# Reading an antibody interface with a bacterial mRNA interferase

The surface covered by this antibody Fv lay across several strands of a bacterial mRNA interferase and the loops beside them. The strands presented a hydrophobic patch of leucine and isoleucine next to two consecutive lysines, while the loops added charges of both signs. All structures and binding outcomes described here came from computed predictions, and none was measured.

Target sequence: MTNPFKLGEIYLVRFDPSVGKEYKKIRPGLIVQNENITSNYITVVPISSKIEHCKMPDILIERNGKNRLEFDSRIIVQQISSFDHSRFIKKIGAVSSPVLRQVRGYLRRHFLL

Starting binder: VH: DVQLQESGPGLVKPSQSLSLTCSVTGYSITDLDDWNWIRQFPGNKLEWMGYIDNNGVTKYNPSLKNRVSITRDTSKNQFFLKLNSVTAEDTARYYCTRSTRDYSYWGQGTLVTVSA VL: DIVMTQSQKFMSTSVGDRVSITCKASQNVLRWLAWYQQKPGQSPKLLIYSATKRDTGVPDRFTGSGSGTDFTLTINNMKSEDLADYFCQQLLYTPYTFGAGTKLELK

Structure prediction before any mutation:
């Protein structure tokens, strides 16, 4: 059984259950799930193009050919969440290893680990 | 530059299986992207048949799920279409494509005729 | 399945015209919409991705617009080399469905 959700991949994710605003609540999310854990719940960190709101511990990321983000963005590590896999619509890209290490480093600090 | 080339028999008898190969150069099929089969019928109608992604995960058009199988050989950088129990209605030009997130790049296509 | 409707199967046009080809999705596909051009004997060629972005080498007379369910491909100052079939495809939800196509013909 092949695991479709790989650490460091970016998916379009439905973050908000509100029906009336669904298209505005579909946003990129960075998979931070441990690949060795089989679960219907996938741990993800949202990505926002609202870079003017960037503040620590957000991570700025420039769009490129690998992450395939439409805009320069910020990874909002404090909004880490776990959602049912049905909210994950489409894989769009992946972050580089240095960015993933930066994200994991901020998550450790955020949780005092 | 990425290139996709379809190959396989151009004539298949009814009730047999259609088997096609897509040979990919200039990009690894294990890198980020989806590797699709799309067919175009006489009259120009296009139908997405399915993909195998960079991780080996497949998705198929529900209209074909019982007949279609997509596999790959990563050592040869190739992916394959198998369509079982074909009829004359499966006569079409078959394309392999590379899709990124919101568009596809197409191979040259190969005509497959299903005829007794 | 998301149905992609190109209501005009044929459009008669002249060199120099402004031509608009429409595509409607049965469900919201955001901006995950591509336009392809296909000339006789050739494979489809990408023109527009993300509903509005031209692929490399596509002349600026080709413009994509719209989001959600209503999309338009506009050709300004139509040229004889633009006589072709045009298809839309949504790439948000599998199966990644196509419109039936619009054929531009010389008047």

Binder residues carry H: for the heavy chain or L: for the light chain, and residues without a prefix belong to the target. Numbering is sequential along each chain.

In the starting model, CDR-H1 lay against Arg68, CDR-H2 met Lys91 and the target's N-terminal stretch, and CDR-H3 reached both Arg68 and Lys90. The light chain covered Leu12, Ile26, Ile89 and Ile92 and made salt bridges with Glu70. Each trial was made on, and compared with, the best design up to that point, called the working design.

## CDR-H2 and the contacts around Lys91 and Arg68

Trial 1 made the mutations H:Asn54→Asp/L:Leu30→Met/L:Arg31→Lys, and the predicted interface was likely about as good as that of the working design. In CDR-H2, the aspartate turned a hydrogen bond with Lys91 into a salt bridge, but also put a negative charge near Glu9. In CDR-L1, methionine kept the leucine's contact with Ile26 and lost the one with Tyr23, while lysine preserved the salt bridge to Glu70. Gains and losses may have cancelled, or each may have been small. None of the three was kept.

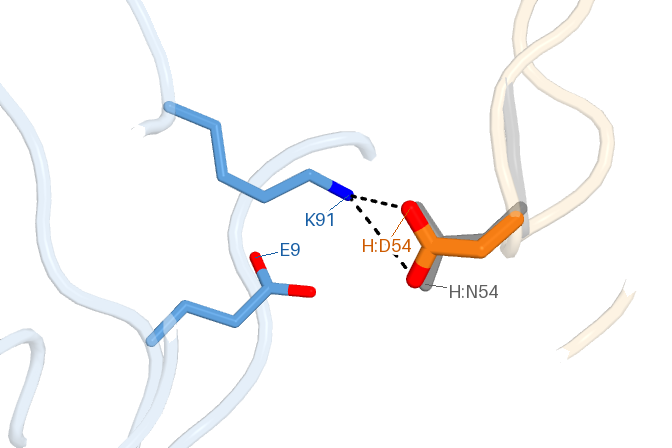
H:Asn54→Asp beside target Glu9 and Lys91, with the old side chain in gray, the new one in orange and target residues in blue. Each close-up shows one of several predicted models, with close polar atoms joined by dashes; the description keeps to bonds found in a majority of the models.

Trial 2 tested H:Asn55→Trp, after which predicted binding deteriorated. Like the asparagine, tryptophan rested against Lys6 and hydrogen-bonded to Glu9, and H:Arg101 even gained a salt bridge with Glu70. These contacts did not explain the decline, although so large a ring may have been awkward to accommodate. The asparagine stayed.

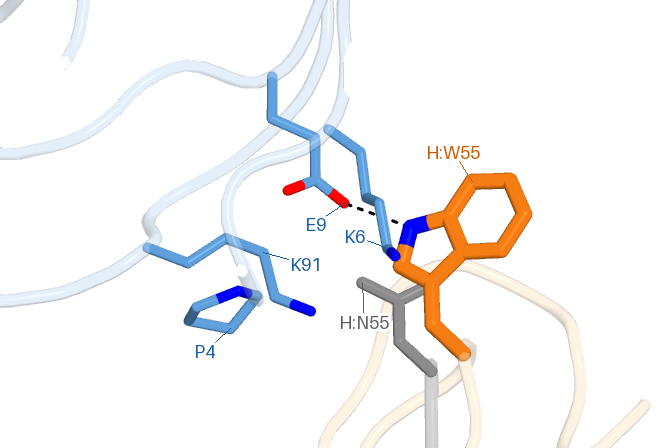
H:Asn55→Trp with target Pro4, Lys6, Glu9 and Lys91.

For trial 3, H:Asp33→Arg/L:Leu92→Met/L:Tyr96→Ile, binding was expected to fall steeply. Beforehand, H:Asp33 in CDR-H1 had formed a salt bridge with Arg68, while in CDR-L3, L:Leu92 had lain against Ile89 and L:Tyr96 had grazed Lys90. The variant could not be placed reliably on the target, so its contacts were unknown. Setting one arginine opposite another was a plausible cause, but its effect could not be separated from those of the light-chain changes. All three were dropped.

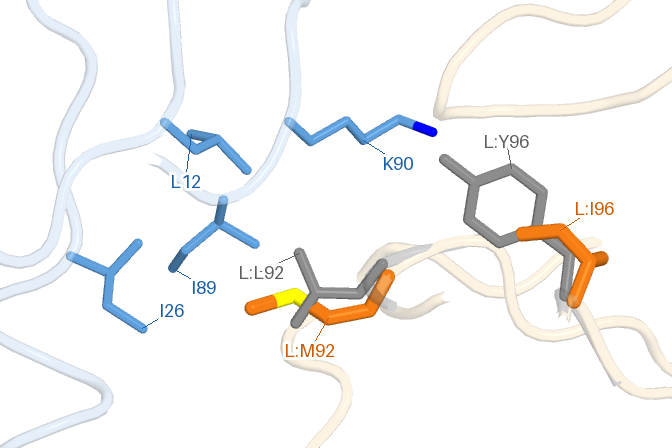
L:Leu92→Met/L:Tyr96→Ile laid onto the earlier design's pose, with target Leu12, Ile26, Ile89 and Lys90.

Trial 4 introduced H:Arg101→Lys in CDR-H3, and the modelled grip on the target loosened greatly. The arginine had hydrogen-bonded to the backbone of Arg68, rested on Ile92 and used its own backbone to bond with Lys90. With lysine, no dependable binding position emerged. Since both residues are positive, the requirement was probably more than charge: arginine's flat guanidinium group reaches farther and offers more hydrogen-bond donors than lysine's amine. Arginine was retained.

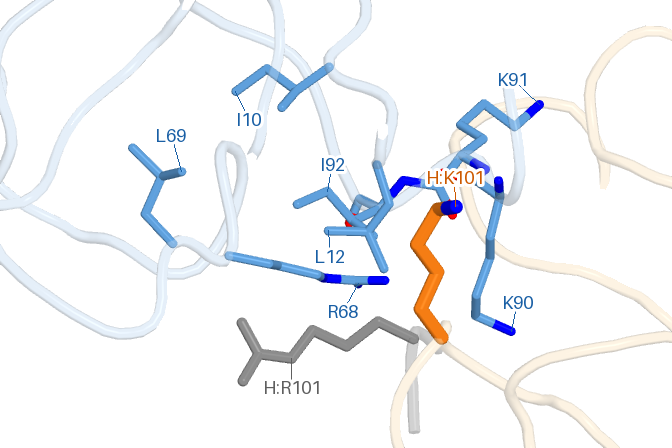
H:Arg101→Lys superimposed on the earlier design's pose, among target residues including Arg68, Lys90 and Ile92.

Trial 5, H:Val57→Leu, gave a predicted interface roughly equal to that of the working design. Valine at this CDR-H2 position had touched Thr2 and Pro4, whereas leucine touched only Pro4. The Thr2 contact therefore seemed dispensable, but the mutation offered no clear advantage and was not adopted.

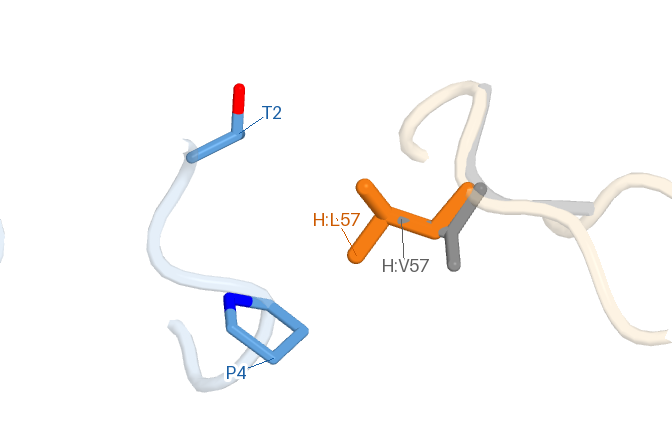
H:Val57→Leu next to target Thr2 and Pro4.

## CDR-H3 between Arg68 and Lys90

In trial 6, H:Thr100→Gly, predicted binding improved. Threonine had packed against Arg68, while glycine only brushed Arg68 and Lys90. The new contacts appeared next door, where H:Arg101 now lay against Arg68 and formed a salt bridge with Glu70. Removing a side chain may have given the loop the room or backbone freedom to seat its arginine better. H:Gly100 entered the working design.

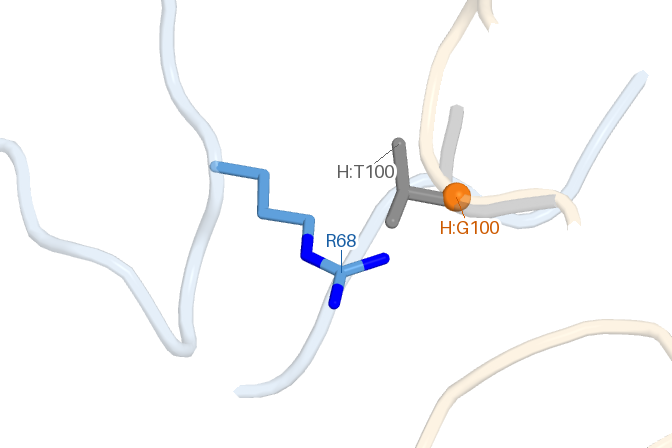
H:Thr100→Gly beside target Arg68.

For trial 7, H:Ser99→Glu, the model expected binding to hold. Neither serine nor glutamate made a lasting contact with the target, but the surroundings shifted. H:Tyr103 gained packing and a hydrogen bond with Arg68, and L:Tyr96 gained a hydrogen bond to Lys90. Meanwhile H:Leu32 lost its contact with Lys91, and the backbone of H:Arg101 lost its bond to Lys90. The exchange apparently came out even, and the working design was unchanged.

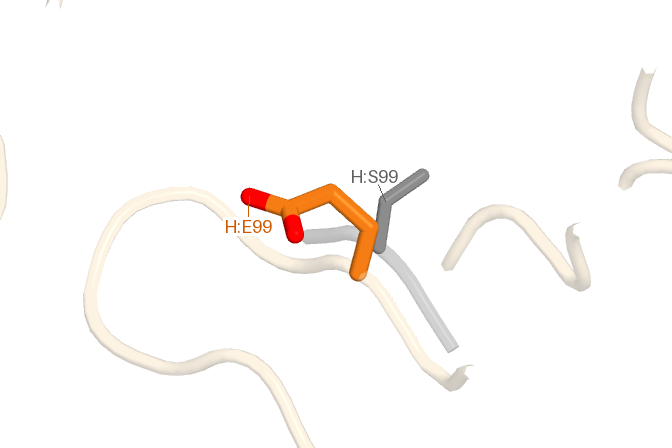
H:Ser99→Glu, with no target residue near enough to be drawn.

Trial 8 combined H:Val57→Ile/H:Ser99→Glu/H:Ser104→Met, and the predicted grip tightened. Isoleucine kept the Pro4 contact and gave up Thr2, while position 104 had no steady contact before or after. This time H:Glu99 formed a salt bridge with Lys90, which also gained a hydrogen bond with L:Tyr96. Elsewhere, H:Leu32 traded Lys91 for Lys66, H:Arg98 no longer sat close to the similarly charged Arg68, and H:Arg101 lost its bridge to Glu70.

The new partners for Lys90 offered an attractive explanation. However, the glutamate alone had brought no gain in trial 7, so the benefit could be assigned only to the combination. All three mutations were carried forward.

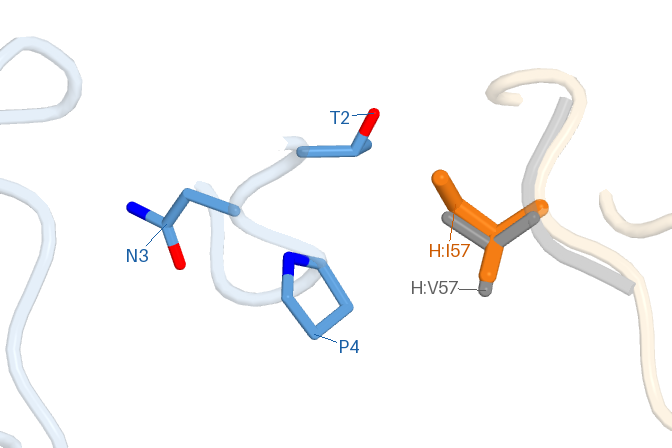
H:Val57→Ile with target Thr2, Asn3 and Pro4.

Trial 9 made H:Tyr103→Phe, and the computed interface was likely on a par with that of the working design. Neither ring engaged the target consistently in this background, which suggested that the tyrosine hydroxyl contributed little. Tyrosine remained.

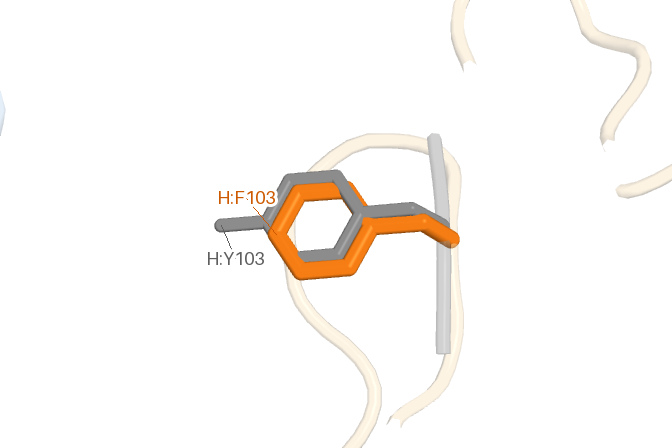
H:Tyr103→Phe, with no target residue within drawing distance.

## The loops facing Lys91, Ile89 and the Arg63–Glu70 stretch

After H:Asn55→Asp in trial 10, modelled binding weakened. The aspartate still rested on Lys6 and added a salt bridge with Lys91, but the hydrogen bond to Glu9 gave way to two neighbouring negative charges. An amide can donate a hydrogen bond to glutamate, whereas a charged carboxylate cannot, and that loss, together with repulsion, probably outweighed the new bridge. The mutation was set aside.

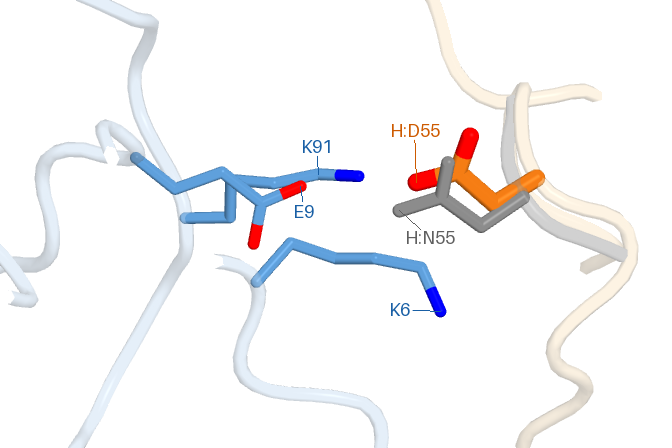
H:Asn55→Asp among target Lys6, Glu9 and Lys91.

For trial 11, H:Asn54→Ile, binding was predicted to fall. Isoleucine has no polar side-chain group, and the hydrogen bond to Lys91 dwindled to a glancing touch. H:Leu32 also lost contact with Gly93, as did H:Asn55 with Lys6. The asparagine may thus have helped position its neighbours as well as binding the lysine, and it was kept.

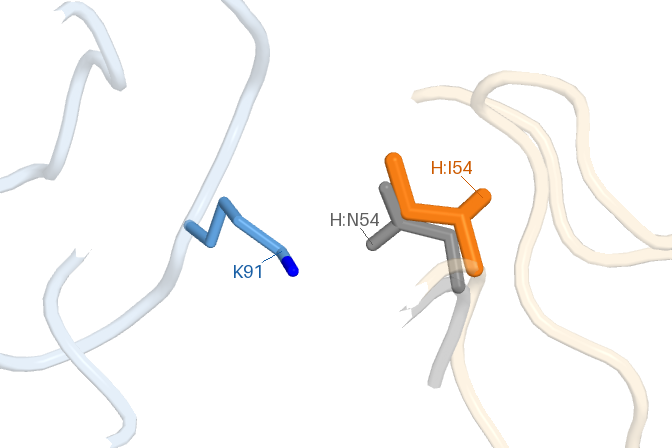
H:Asn54→Ile beside target Lys91.

Trial 12 tested L:Leu92→Ser in CDR-L3, and the computed grip slackened severely. Leucine had packed against Ile89, and the serine variant had no trustworthy placement on the target. A small polar side chain presumably could not cover that hydrophobic surface. Unlike trial 3, this trial isolated the position, although it did not show whether methionine alone would have been tolerated. Leucine stayed.

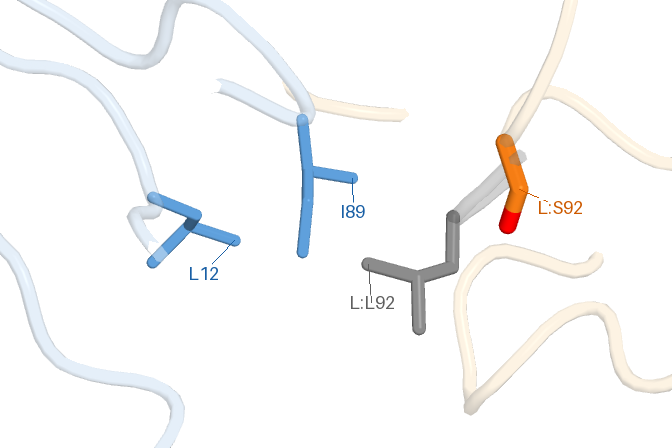
L:Leu92→Ser laid onto the earlier design's pose, with target Leu12 and Ile89.

Trial 13, H:Gly100→Glu, produced a predicted interface likely worse than that of the working design. Where glycine had only skimmed Arg68, glutamate packed against it and formed a salt bridge. H:Arg101 also regained its backbone bond to Lys90 and its contact with Ile92, but H:Arg98 again came close to the positive Arg68. That repulsion may have contributed. Glycine had now outperformed both threonine and glutamate, suggesting that space or flexibility mattered more here than direct contact, and it was retained.

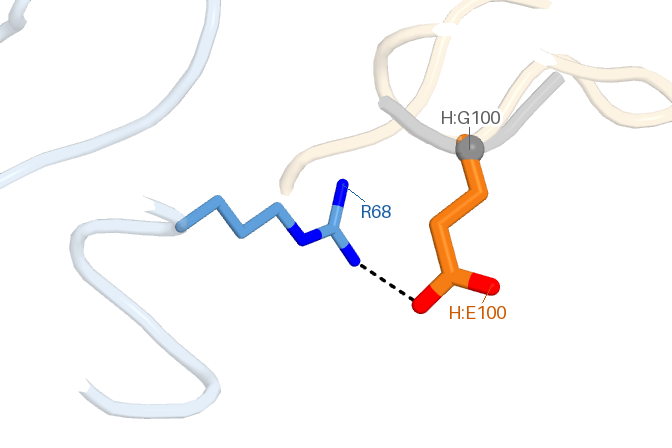
H:Gly100→Glu next to target Arg68.

In trial 14, L:Lys53→Asp in CDR-L2, predicted binding deteriorated. The lysine had sat near Arg63, and aspartate removed this apparent repulsion without making a steady contact of its own. Those changes did not account for the result. One possibility involved Glu70, which had paired with this lysine in the starting model and might disfavor an acidic neighbour. The working design kept its lysine.

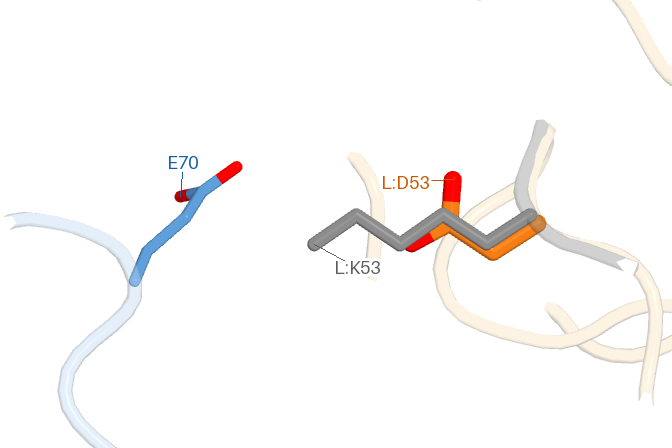
L:Lys53→Asp with target Glu70.

## The hydrophobic patch around Leu12

For trial 15, H:Asn55→Lys/L:Trp32→Arg/L:Tyr96→Ser, the model expected binding to fall sharply. Lysine lay against Lys6 and Glu9 but lacked the asparagine's hydrogen bond. In CDR-L1, tryptophan had covered Leu12, Lys90 and Ile92, of which arginine kept only Leu12, and the serine in CDR-L3 lost the tyrosine's hydrogen bond to Lys90. H:Arg101 gained a bond to the Leu69 backbone and a contact with Glu70. Stripping partners from Lys90 while adding a positive charge nearby was plausibly costly, though no single mutation could be blamed. None was kept.

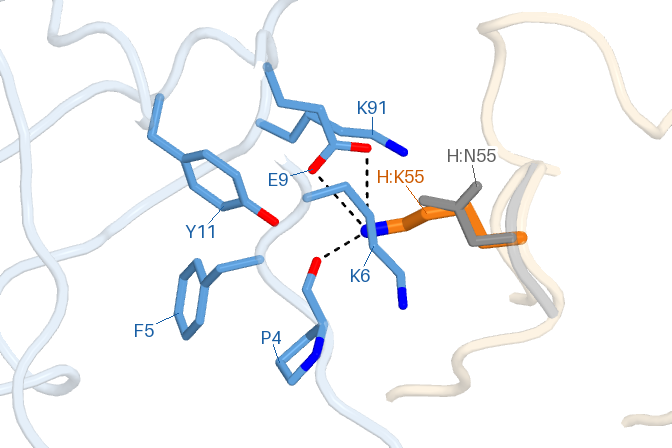
H:Asn55→Lys among target residues including Lys6, Glu9 and Lys91.

Trial 16 introduced L:Trp32→Phe, and the modelled grip grew tighter. Phenylalanine met Leu12, Lys90 and Ile92, just as tryptophan had, so the contacts alone did not reveal the reason. The smaller, wholly nonpolar ring may have fitted more comfortably against the two aliphatic residues and the hydrocarbon stem of the lysine. L:Phe32 joined the working design.

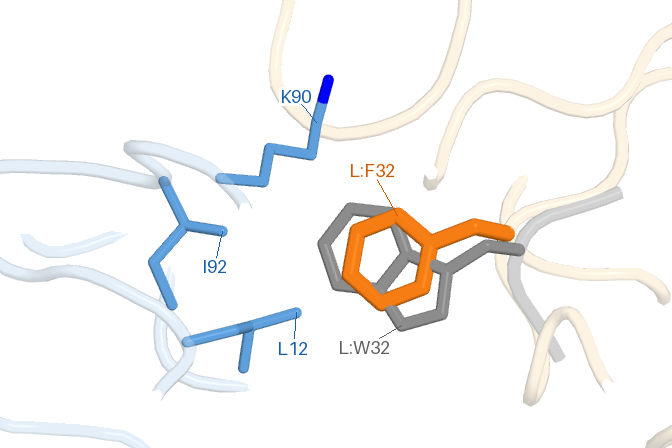
L:Trp32→Phe with target Leu12, Lys90 and Ile92.

Trial 17 made L:Tyr93→Phe in CDR-L3, and the predicted interface was likely level with that of the working design. Both rings rested on Ile89. The tyrosine's hydrogen bond to Arg14, seen in the starting model, was already absent, so removing the hydroxyl probably cost little. The mutation was not taken up.

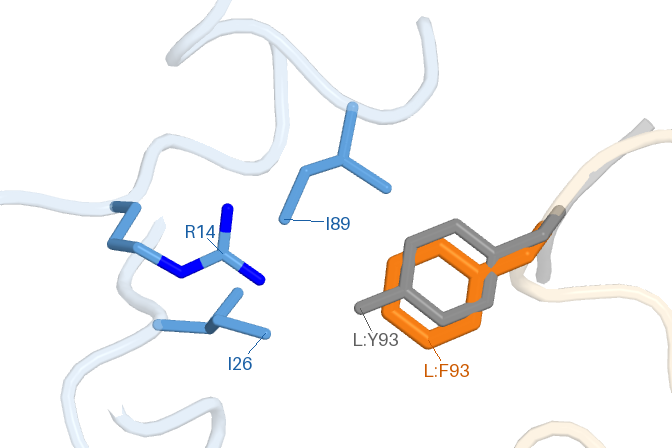
L:Tyr93→Phe near target Arg14, Ile26 and Ile89.

After L:Phe32→Ile in trial 18, computed binding declined. Isoleucine held on to Leu12 and Lys90 but no longer reached Ile92, and a new salt bridge between H:Asp34 and Lys91 apparently did not compensate. Both aromatic residues tried here had spanned the patch, whereas arginine and isoleucine had not, which pointed to a need for a broad, flat side chain. Phenylalanine stayed.

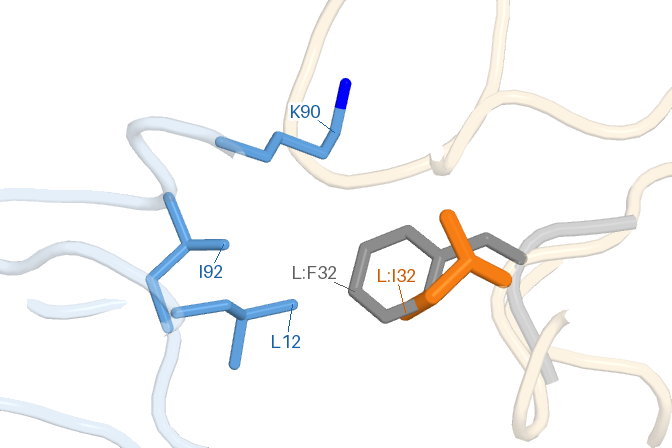
L:Phe32→Ile with target Leu12, Lys90 and Ile92.

## The whole interface

The best design overall was the one from trial 16, carrying H:Val57→Ile/H:Ser99→Glu/H:Thr100→Gly/H:Ser104→Met/L:Trp32→Phe. Its predicted binding was far better than that of the starting design, and its interface was modelled with confidence.

Final binder: VH: DVQLQESGPGLVKPSQSLSLTCSVTGYSITDLDDWNWIRQFPGNKLEWMGYIDNNGITKYNPSLKNRVSITRDTSKNQFFLKLNSVTAEDTARYYCTREGRDYMYWGQGTLVTVSA VL: DIVMTQSQKFMSTSVGDRVSITCKASQNVLRFLAWYQQKPGQSPKLLIYSATKRDTGVPDRFTGSGSGTDFTLTINNMKSEDLADYFCQQLLYTPYTFGAGTKLELK

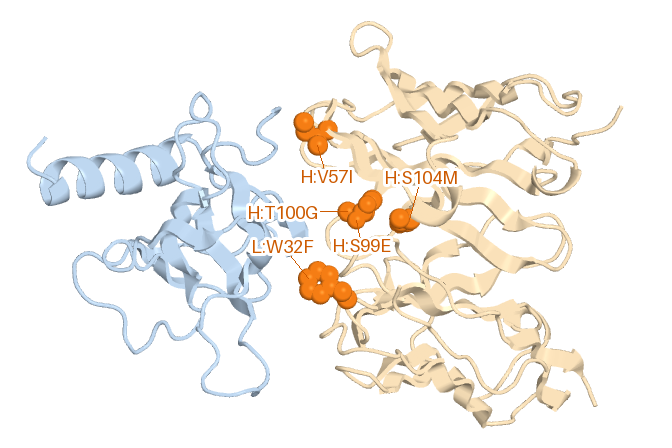
The whole final complex, with the target in pale blue, the binder in pale orange and the side chains that differ from the start as orange spheres.

The predictions favored a binder that engaged Arg68 and Lys90 while covering the adjacent hydrophobic patch. The clearest requirements were arginine at H:101, against Arg68 and Ile92, and leucine at L:92, against Ile89. Glycine was preferred at H:100, and a compact aromatic ring at L:32 best suited Leu12, Lys90 and Ile92. The favored design also paired H:Asp33 with Arg68 and surrounded Lys90 with H:Glu99, L:Tyr96 and the backbone of L:Leu91, although no trial isolated a benefit from any one of these.

Near Glu9 and Lys91, where opposite charges lay close together, the predictions favored neutral asparagines at H:54 and H:55. They tolerated different aliphatic residues at H:57 and either tyrosine or phenylalanine at H:103 and L:93. They argued most strongly against lysine at H:101 and serine at L:92, and also against isoleucine at H:54 or L:32, tryptophan at H:55, and acids at H:55, H:100 or L:53, even where the acid added a salt bridge or removed an apparent repulsion.